# Shaping a Nanobody Interface on a Urea Amidohydrolase

The target is a urea amidohydrolase from Pseudomonadota, possibly a single domain of the full protein.

Target sequence: MNLTEKGTKTAKLSASDRIIYADNHLIHGPDDITAYMKGVCYDAAAYMRYLYNAKISFDQLTSISAQNWLPVFKFAEGRMWDGRNSLPGGKAIGFCRVKGMEFFHAAVAVGGTEIRAINGGLLGAGWLHPVDLRKVLTQKNPDGSFKYDGTDIFVYISNL

Starting nanobody, the binder: QVKLEESGGGLVQAGRSLRLSCAASEHISSFFAMGWFRQAPGKERESVAVIFLAGGVASYADSVKGRFTISRDNAKKTLYLQMNSLKPEDTAVYYCAAAPPGAGKISSWGQGTQVTVSS

A model of the two together, with the target as the first chain:
Amino acid sequence: MNLTEKGTKTAKLSASDRIIYADNHLIHGPDDITAYMKGVCYDAAAYMRYLYNAKISFDQLTSISAQNWLPVFKFAEGRMWDGRNSLPGGKAIGFCRVKGMEFFHAAVAVGGTEIRAINGGLLGAGWLHPVDLRKVLTQKNPDGSFKYDGTDIFVYISNL
Amino acid sequence: QVKLEESGGGLVQAGRSLRLSCAASEHISSFFAMGWFRQAPGKERESVAVIFLAGGVASYADSVKGRFTISRDNAKKTLYLQMNSLKPEDTAVYYCAAAPPGAGKISSWGQGTQVTVSS
Repeated sequence: MNLTEKGTKTAKLSASDRIIYADNHLIHGPDDITAYMKGVCYDAAAYMRYLYNAKISFDQLTSISAQNWLPVFKFAEGRMWDGRNSLPGGKAIGFCRVKGMEFFHAAVAVGGTEIRAINGGLLGAGWLHPVDLRKVLTQKNPDGSFKYDGTDIFVYISNL
Repeated sequence: QVKLEESGGGLVQAGRSLRLSCAASEHISSFFAMGWFRQAPGKERESVAVIFLAGGVASYADSVKGRFTISRDNAKKTLYLQMNSLKPEDTAVYYCAAAPPGAGKISSWGQGTQVTVSS
């Protein structure tokens, strides 16, 4: 993804300082992630995972973009969210259409059942307005999918 | 790339059964998802049945629920579609599709097998 000047400076902080910065400015603080990087939902999730010291190199951060992040996240190797328990803070959350066998959105867990994202409509249109997944995904199917936008989706918690 | 080859299609009378097979060139036990899709003349390709690695749960199109069953045999690297109580509306080319580990989407398609259901 293309980083802004602010995004590059933040990405070059020490490992411990990146975590503190992400917590104070992006998860719990006032900043829009679009001040740090240019991209879509997958890029925003990848930038946050990098700040939390996930196994993402700086070269990957600046060379991978959009849905090309999916082979790095490997959401399907993670675990499915049950619709009840808290999401692990700072983890990437992937959304998959059941019938199309296709991921279409990614977000970041920010506490409780809340997420932040960009470009995701009801699953997070902009970073500044967190979304409570329990308030959006109200109908769970027996197979563990949720009704969403006229179809069924799975919600995955990445191991990355 | 995973190669997929469908078989078991043909002409069948309405109310009868057919079993489609999809042979994979690789082990399928670690695939994210596999599925059957179909395309009738003049229509877009549609999902028929899918199976996901996580939970092993199958999902079906409403038009085939209770009549079709998706299953897999990991030892044979084969995906199956058991089609019971066939209707003329089930007439289509049936395609096998796979999403291997780490993919976020379908990356492999079979060439298709014709199923024709006569009234």

Every structure here was modelled, and whether a mutation helped, hurt or left binding unchanged was judged by computation, not by experiment. Residues are numbered sequentially along each chain.

## The CDR3 loop and the strand at Met101 to Phe103

The first design carried G104K. Gly104 of the binder, in CDR3, paired backbone to backbone with the target's Phe103 through a hydrogen bond. Where G104K was made, this binder's affinity was predicted to fall steeply, so the starting design remained the incumbent. The model no longer settled on a reliable placement, so no new contacts can be read. Glycine has no side chain, and a long, charged lysine was probably hard to house where the two backbones ran so close.

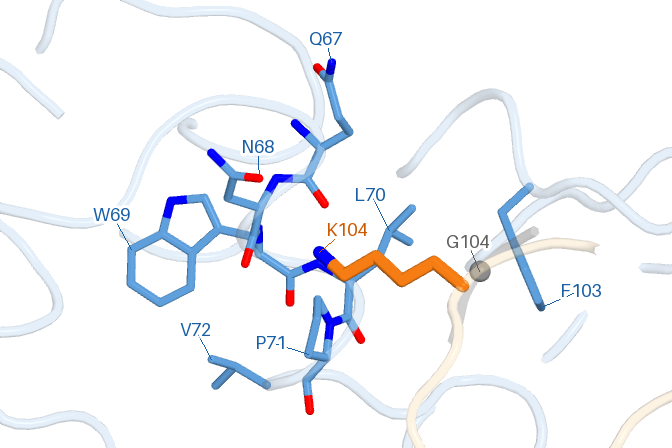
G104K, with the old side chain in gray, the new one in orange and target residues, including Leu70, Pro71 and Phe103, in blue, laid onto the earlier design's pose. In every panel, a dashed line is a polar contact in that particular model; the description keeps to bonds found in a majority of the models.

The next design carried A99Y, also in CDR3. Ala99 made only a light contact with Met101 of the target. Binding of the binder after A99Y was predicted to be far worse than that of the incumbent, which was kept. Again the modelled complex was too uncertain to show what Tyr99 touched. The likely problem was size: a small methyl group gave way to a large aromatic ring in a place that had held very little.

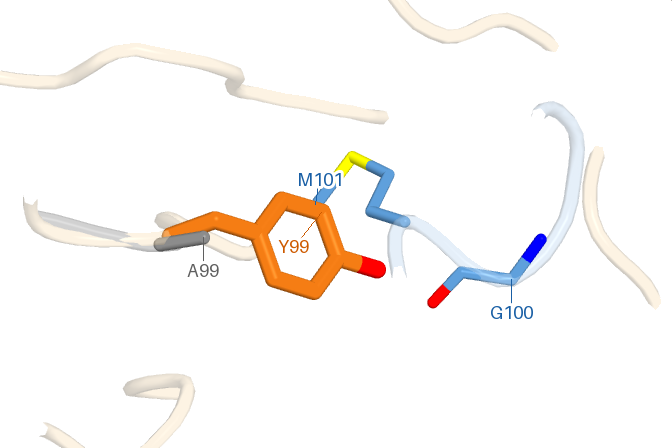
A99Y beside the target's Gly100 and Met101, laid onto the earlier design's pose.

Two mutations came together in the following design: M34H in CDR1 and K105R in CDR3. Met34 grazed the target's Met101, while Lys105 lay against Glu102, a residue of opposite charge. The M34H and K105R variant, in short, was predicted to bind the target much worse, and the incumbent stood. No trustworthy pose emerged for either new residue. Arginine keeps lysine's positive charge, so the more suspect change may be the polar histidine near Met101, but the two were never separated.

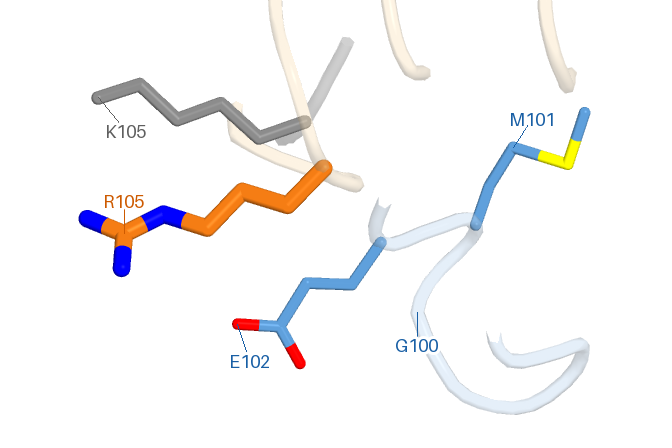
K105R near the target's Gly100, Met101 and Glu102.

Another pair followed, G102S with I106Y, both in CDR3. Gly102 lightly touched Leu70, Pro71 and Lys74 of the target, and Ile106 rested against Met101. Where G102S and I106Y were made, this binder's affinity was predicted to drop heavily, leaving the incumbent in place. The new contacts could not be resolved. Tyrosine is bulkier than isoleucine and carries a polar hydroxyl, which may have suited the space by Met101 poorly, though this design alone cannot divide the blame.

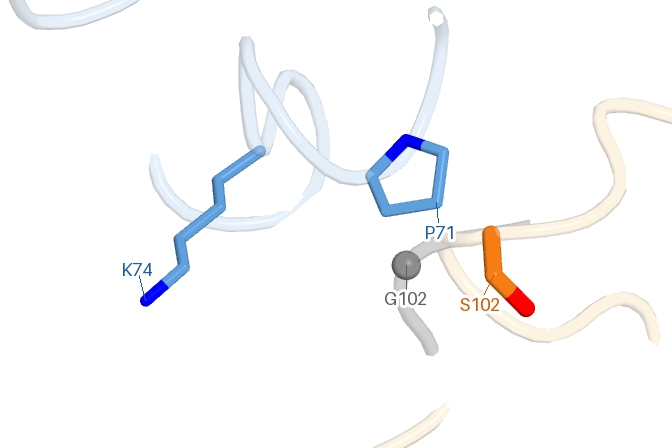
G102S near the target's Pro71 and Lys74.

## The inner part of CDR2 and the base of CDR3

V50Q changed a CDR2 residue whose side chain lay against the target's Val98, Lys99 and Met101. Binding of the binder after V50Q was predicted to be worse than that of the incumbent, a plain loss but not a collapse, and the mutation was dropped. Gln50 still met Lys99 and Met101 but no longer reached Val98. Nearby, the binder's Ser47 lost its hydrogen bond to the backbone of Lys99, while Ser59 gained one to Asp143. A polar amide is probably a poor replacement for a greasy side chain beside valine and methionine.

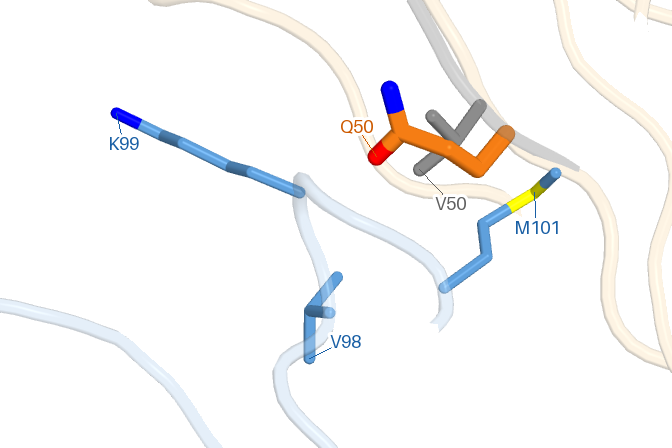
V50Q against the target's Val98, Lys99 and Met101.

A97L enlarged a residue at the start of CDR3. Ala97 had only a slight contact with the target's Met101. As for the A97L variant, it was predicted to bind the target much worse, and the incumbent did not change. The pose was too unsure to describe Leu97's surroundings. Leucine is as hydrophobic as the site might seem to ask, so its extra bulk is the likelier difficulty.

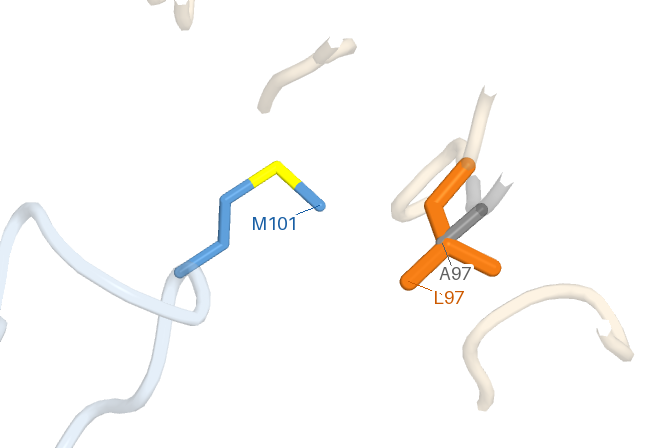
A97L beside the target's Met101.

## The tip of CDR2

G55E placed an acidic side chain at a CDR2 position where Gly55 had no lasting contact with the target. Where G55E was made, this binder's affinity was predicted to climb greatly, and the design became the new incumbent. Glu55 lay along Met80, in a target loop, and formed a hydrogen bond with Tyr156, on a strand. The likely gain came from giving a bare position a side chain long enough to reach the target and polar enough to bond with tyrosine.

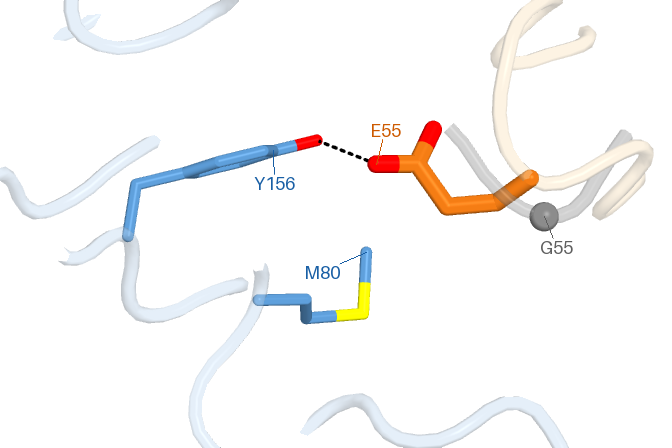
G55E with the target's Met80 and Tyr156.

On that background, A54K and V57I were made together in CDR2. Ala54 had no steady partner on the target, while Val57 touched Asp143 and Phe154. Binding of the binder after A54K and V57I was predicted to be better than that of the incumbent, and both mutations were carried forward. Lys54 made a hydrogen bond to the backbone of the target's Gly78, and Ile57 kept both of valine's contacts. Lysine's added reach and isoleucine's slightly larger hydrophobic surface may each have helped; their shares are unknown.

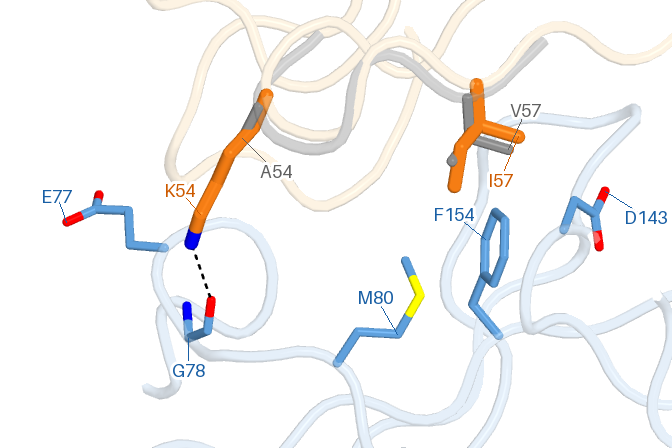
V57I and A54K near the target's Glu77, Gly78, Met80, Asp143 and Phe154.

## CDR1 beside Met101, with the CDR2 and CDR3 loops

G35A added a single methyl group in CDR1, where Gly35 only skimmed the target's Met101. The G35A variant was predicted to bind the target much worse, so the incumbent held. Ala35 did gain a firmer contact with Met101. In exchange, the binder's Phe37 came away from Met101, Val50 from Val98 and Phe52 from Cys96. Even a small side chain here probably disturbed the larger hydrophobic ones around it.

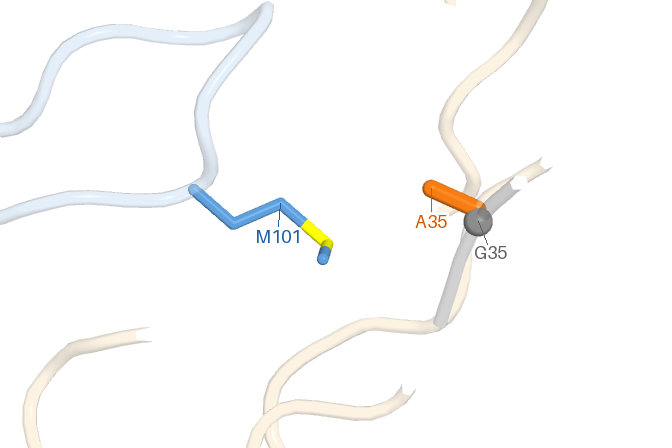
G35A beside the target's Met101.

The next design paired K54A in CDR2 with G102S in CDR3. Lys54 held its hydrogen bond to the backbone of the target's Gly78, and Gly102 brushed Pro71. Where K54A and G102S were made, this binder's affinity was predicted to be about preserved, and the incumbent was retained. Ala54 lost the hydrogen bond, and Ser102 touched Pro71 as lightly as glycine had. Either the lysine's bond was worth little or the serine offset its loss; the contacts do not say which.

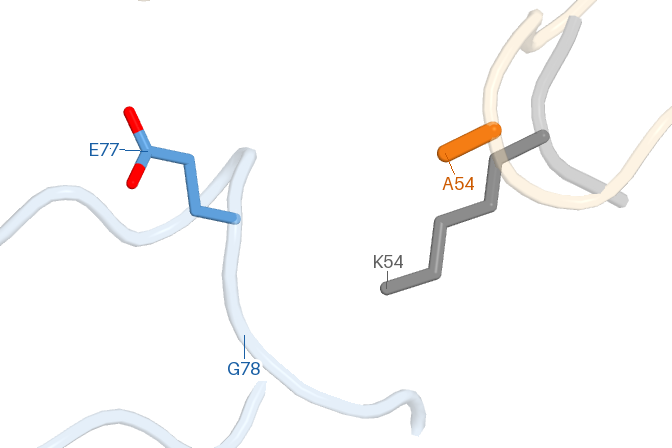
K54A near the target's Glu77 and Gly78.

G35S and G104S then replaced two glycines at once. Gly35 lightly met the target's Met101, and Gly104 kept its backbone pairing with Phe103. Binding of the binder after G35S and G104S was predicted to be far worse than that of the incumbent, which stayed. Ser104 preserved the pairing and also touched Leu70, but Ser35 had no steady contact. Phe37 lost Met101, Val50 lost Lys99, and Ser47 lost its hydrogen bond to the backbone of Lys99. Phe32 gained Met101 and Ile106 gained Gly100, evidently too little to compensate. Added bulk at one or both glycines is the probable cause.

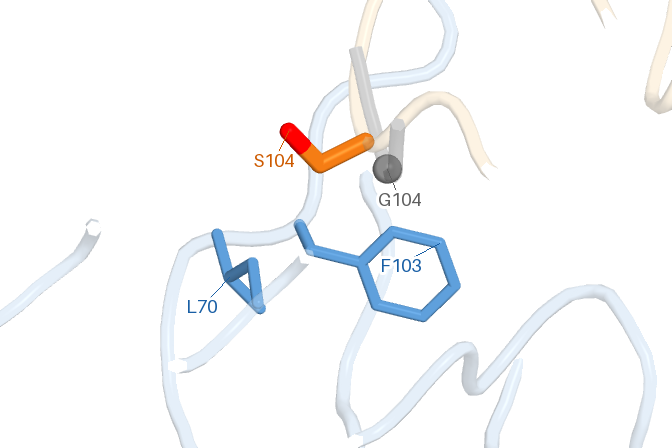
G104S near the target's Leu70 and Phe103.

## The CDR3 tip and the aromatic residue of CDR2

P100D and G102S were combined at the tip of CDR3. Pro100 had no lasting contact with the target, and Gly102 only grazed Pro71. The variant with P100D and G102S was predicted to bind the target better, and it became the incumbent. Ser102 now rested firmly against Pro71, while Asp100 still touched nothing steadily. Elsewhere, Phe32 gained Met101 but left Cys96 and Tyr156, Ile57 gained Met80, and Phe52 left Met101. The serine's firmer contact may have contributed, but the contacts do not explain what the aspartate did.

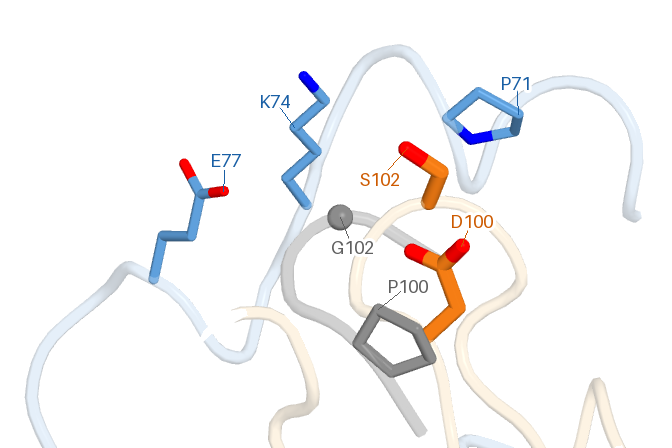
G102S and P100D near the target's Pro71, Lys74 and Glu77.

F52L altered a CDR2 residue whose ring lay against the target's Cys96, Val98 and Phe154. Where F52L was made, this binder's affinity was predicted to fall sharply, and the incumbent was unchanged. Leu52 kept only Phe154. Ile57 also lost Phe154 and Ser102 lost Pro71, while Phe32 regained Cys96. Leucine is hydrophobic too, but it is smaller and lacks the flat aromatic ring that probably spanned these neighbors.

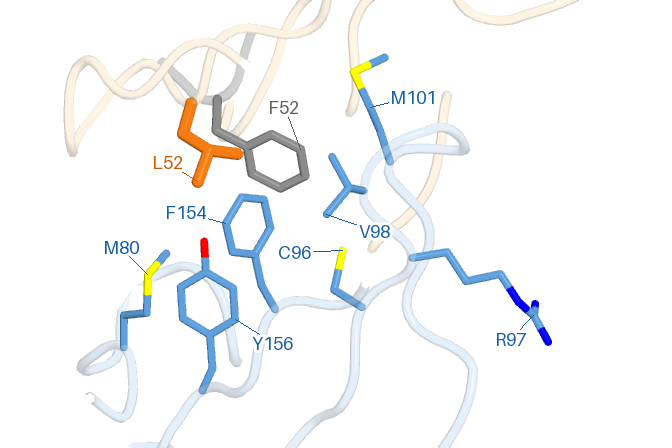
F52L among target residues including Cys96, Val98, Met101 and Phe154.

E55G, in CDR2, was joined by A99S, in CDR3. Glu55 lay against the target's Met80, and Ala99 lightly touched Met101. Binding of the binder after E55G and A99S was predicted to be worse than that of the incumbent, which was kept. Gly55 touched nothing steadily, and Lys54 lost its hydrogen bonds to the backbones of Glu77 and Gly78. Ser99 gained contact with Met101 and a hydrogen bond to its backbone. The loss of Glu55's reach fits the decline, although A99S may have shared in it.

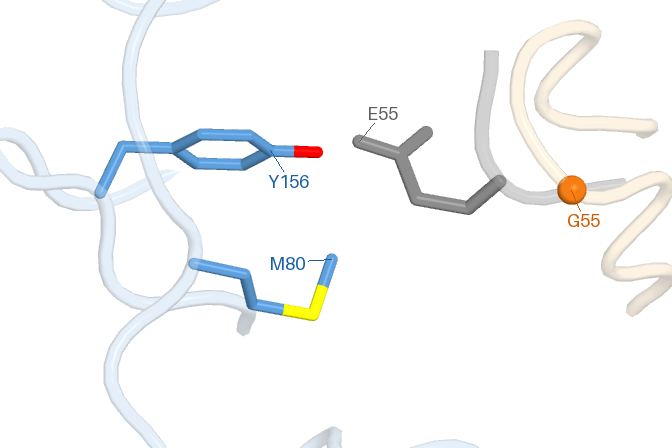
E55G near the target's Met80 and Tyr156.

K54Y in CDR2 was made with A97T in CDR3. Lys54 made hydrogen bonds to the backbones of the target's Glu77 and Gly78, and Ala97 just met Met101. The K54Y and A97T variant was predicted to bind the target about as well as the incumbent, and it was not carried forward. Tyr54 exchanged those bonds for contact with Ala76 and Glu77, and Thr97 still only grazed Met101. Tyrosine's broad surface may have made up for the lost hydrogen bonds.

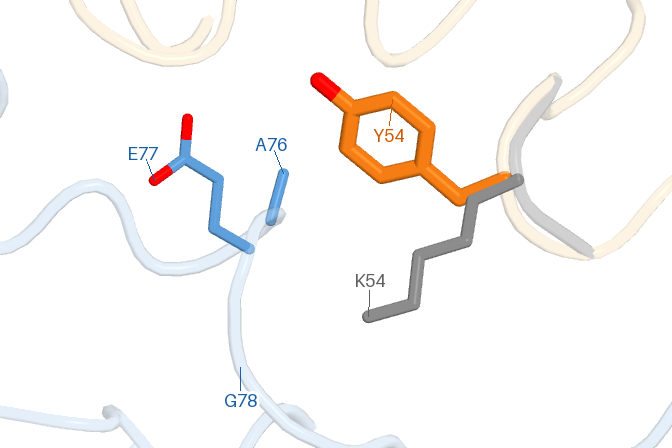
K54Y near the target's Ala76, Glu77 and Gly78.

## The best design

The best design was the one that brought in P100D and G102S on top of G55E, A54K and V57I. It was predicted to bind far better than the starting nanobody.

Best design: QVKLEESGGGLVQAGRSLRLSCAASEHISSFFAMGWFRQAPGKERESVAVIFLKEGIASYADSVKGRFTISRDNAKKTLYLQMNSLKPEDTAVYYCAAADPSAGKISSWGQGTQVTVSS

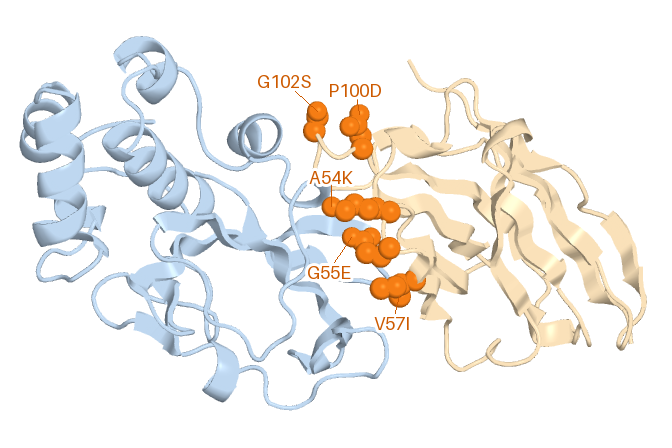
The whole complex of the best design, with the target in pale blue, the binder in pale orange and the side chains that differ from the start as orange spheres.

## What this target wants from a binder

The predictions favor a hydrophobic center facing the target's strand from Cys96 to Phe103. Phe52 should stay aromatic, and Val50 should stay nonpolar. Ile106 belongs to the same patch, though its only replacement was tested alongside another mutation.

Around that center, small residues matter. Gly35 tolerated neither tested replacement, and Gly104 is best left alone, since lysine there was predicted to be very harmful and serine fared badly in a pair. Large side chains at positions 97 and 99 should be avoided; threonine at 97 appeared tolerable in combination.

At the edge, longer side chains pay. Glutamate at 55, reaching Met80 and at first Tyr156, has the clearest support. Position 54 is more forgiving, as lysine, alanine and tyrosine ended up in designs of similar predicted strength. Isoleucine at 57 and the pair of Asp100 and Ser102 are favored only as parts of combinations, so their separate worth remains open.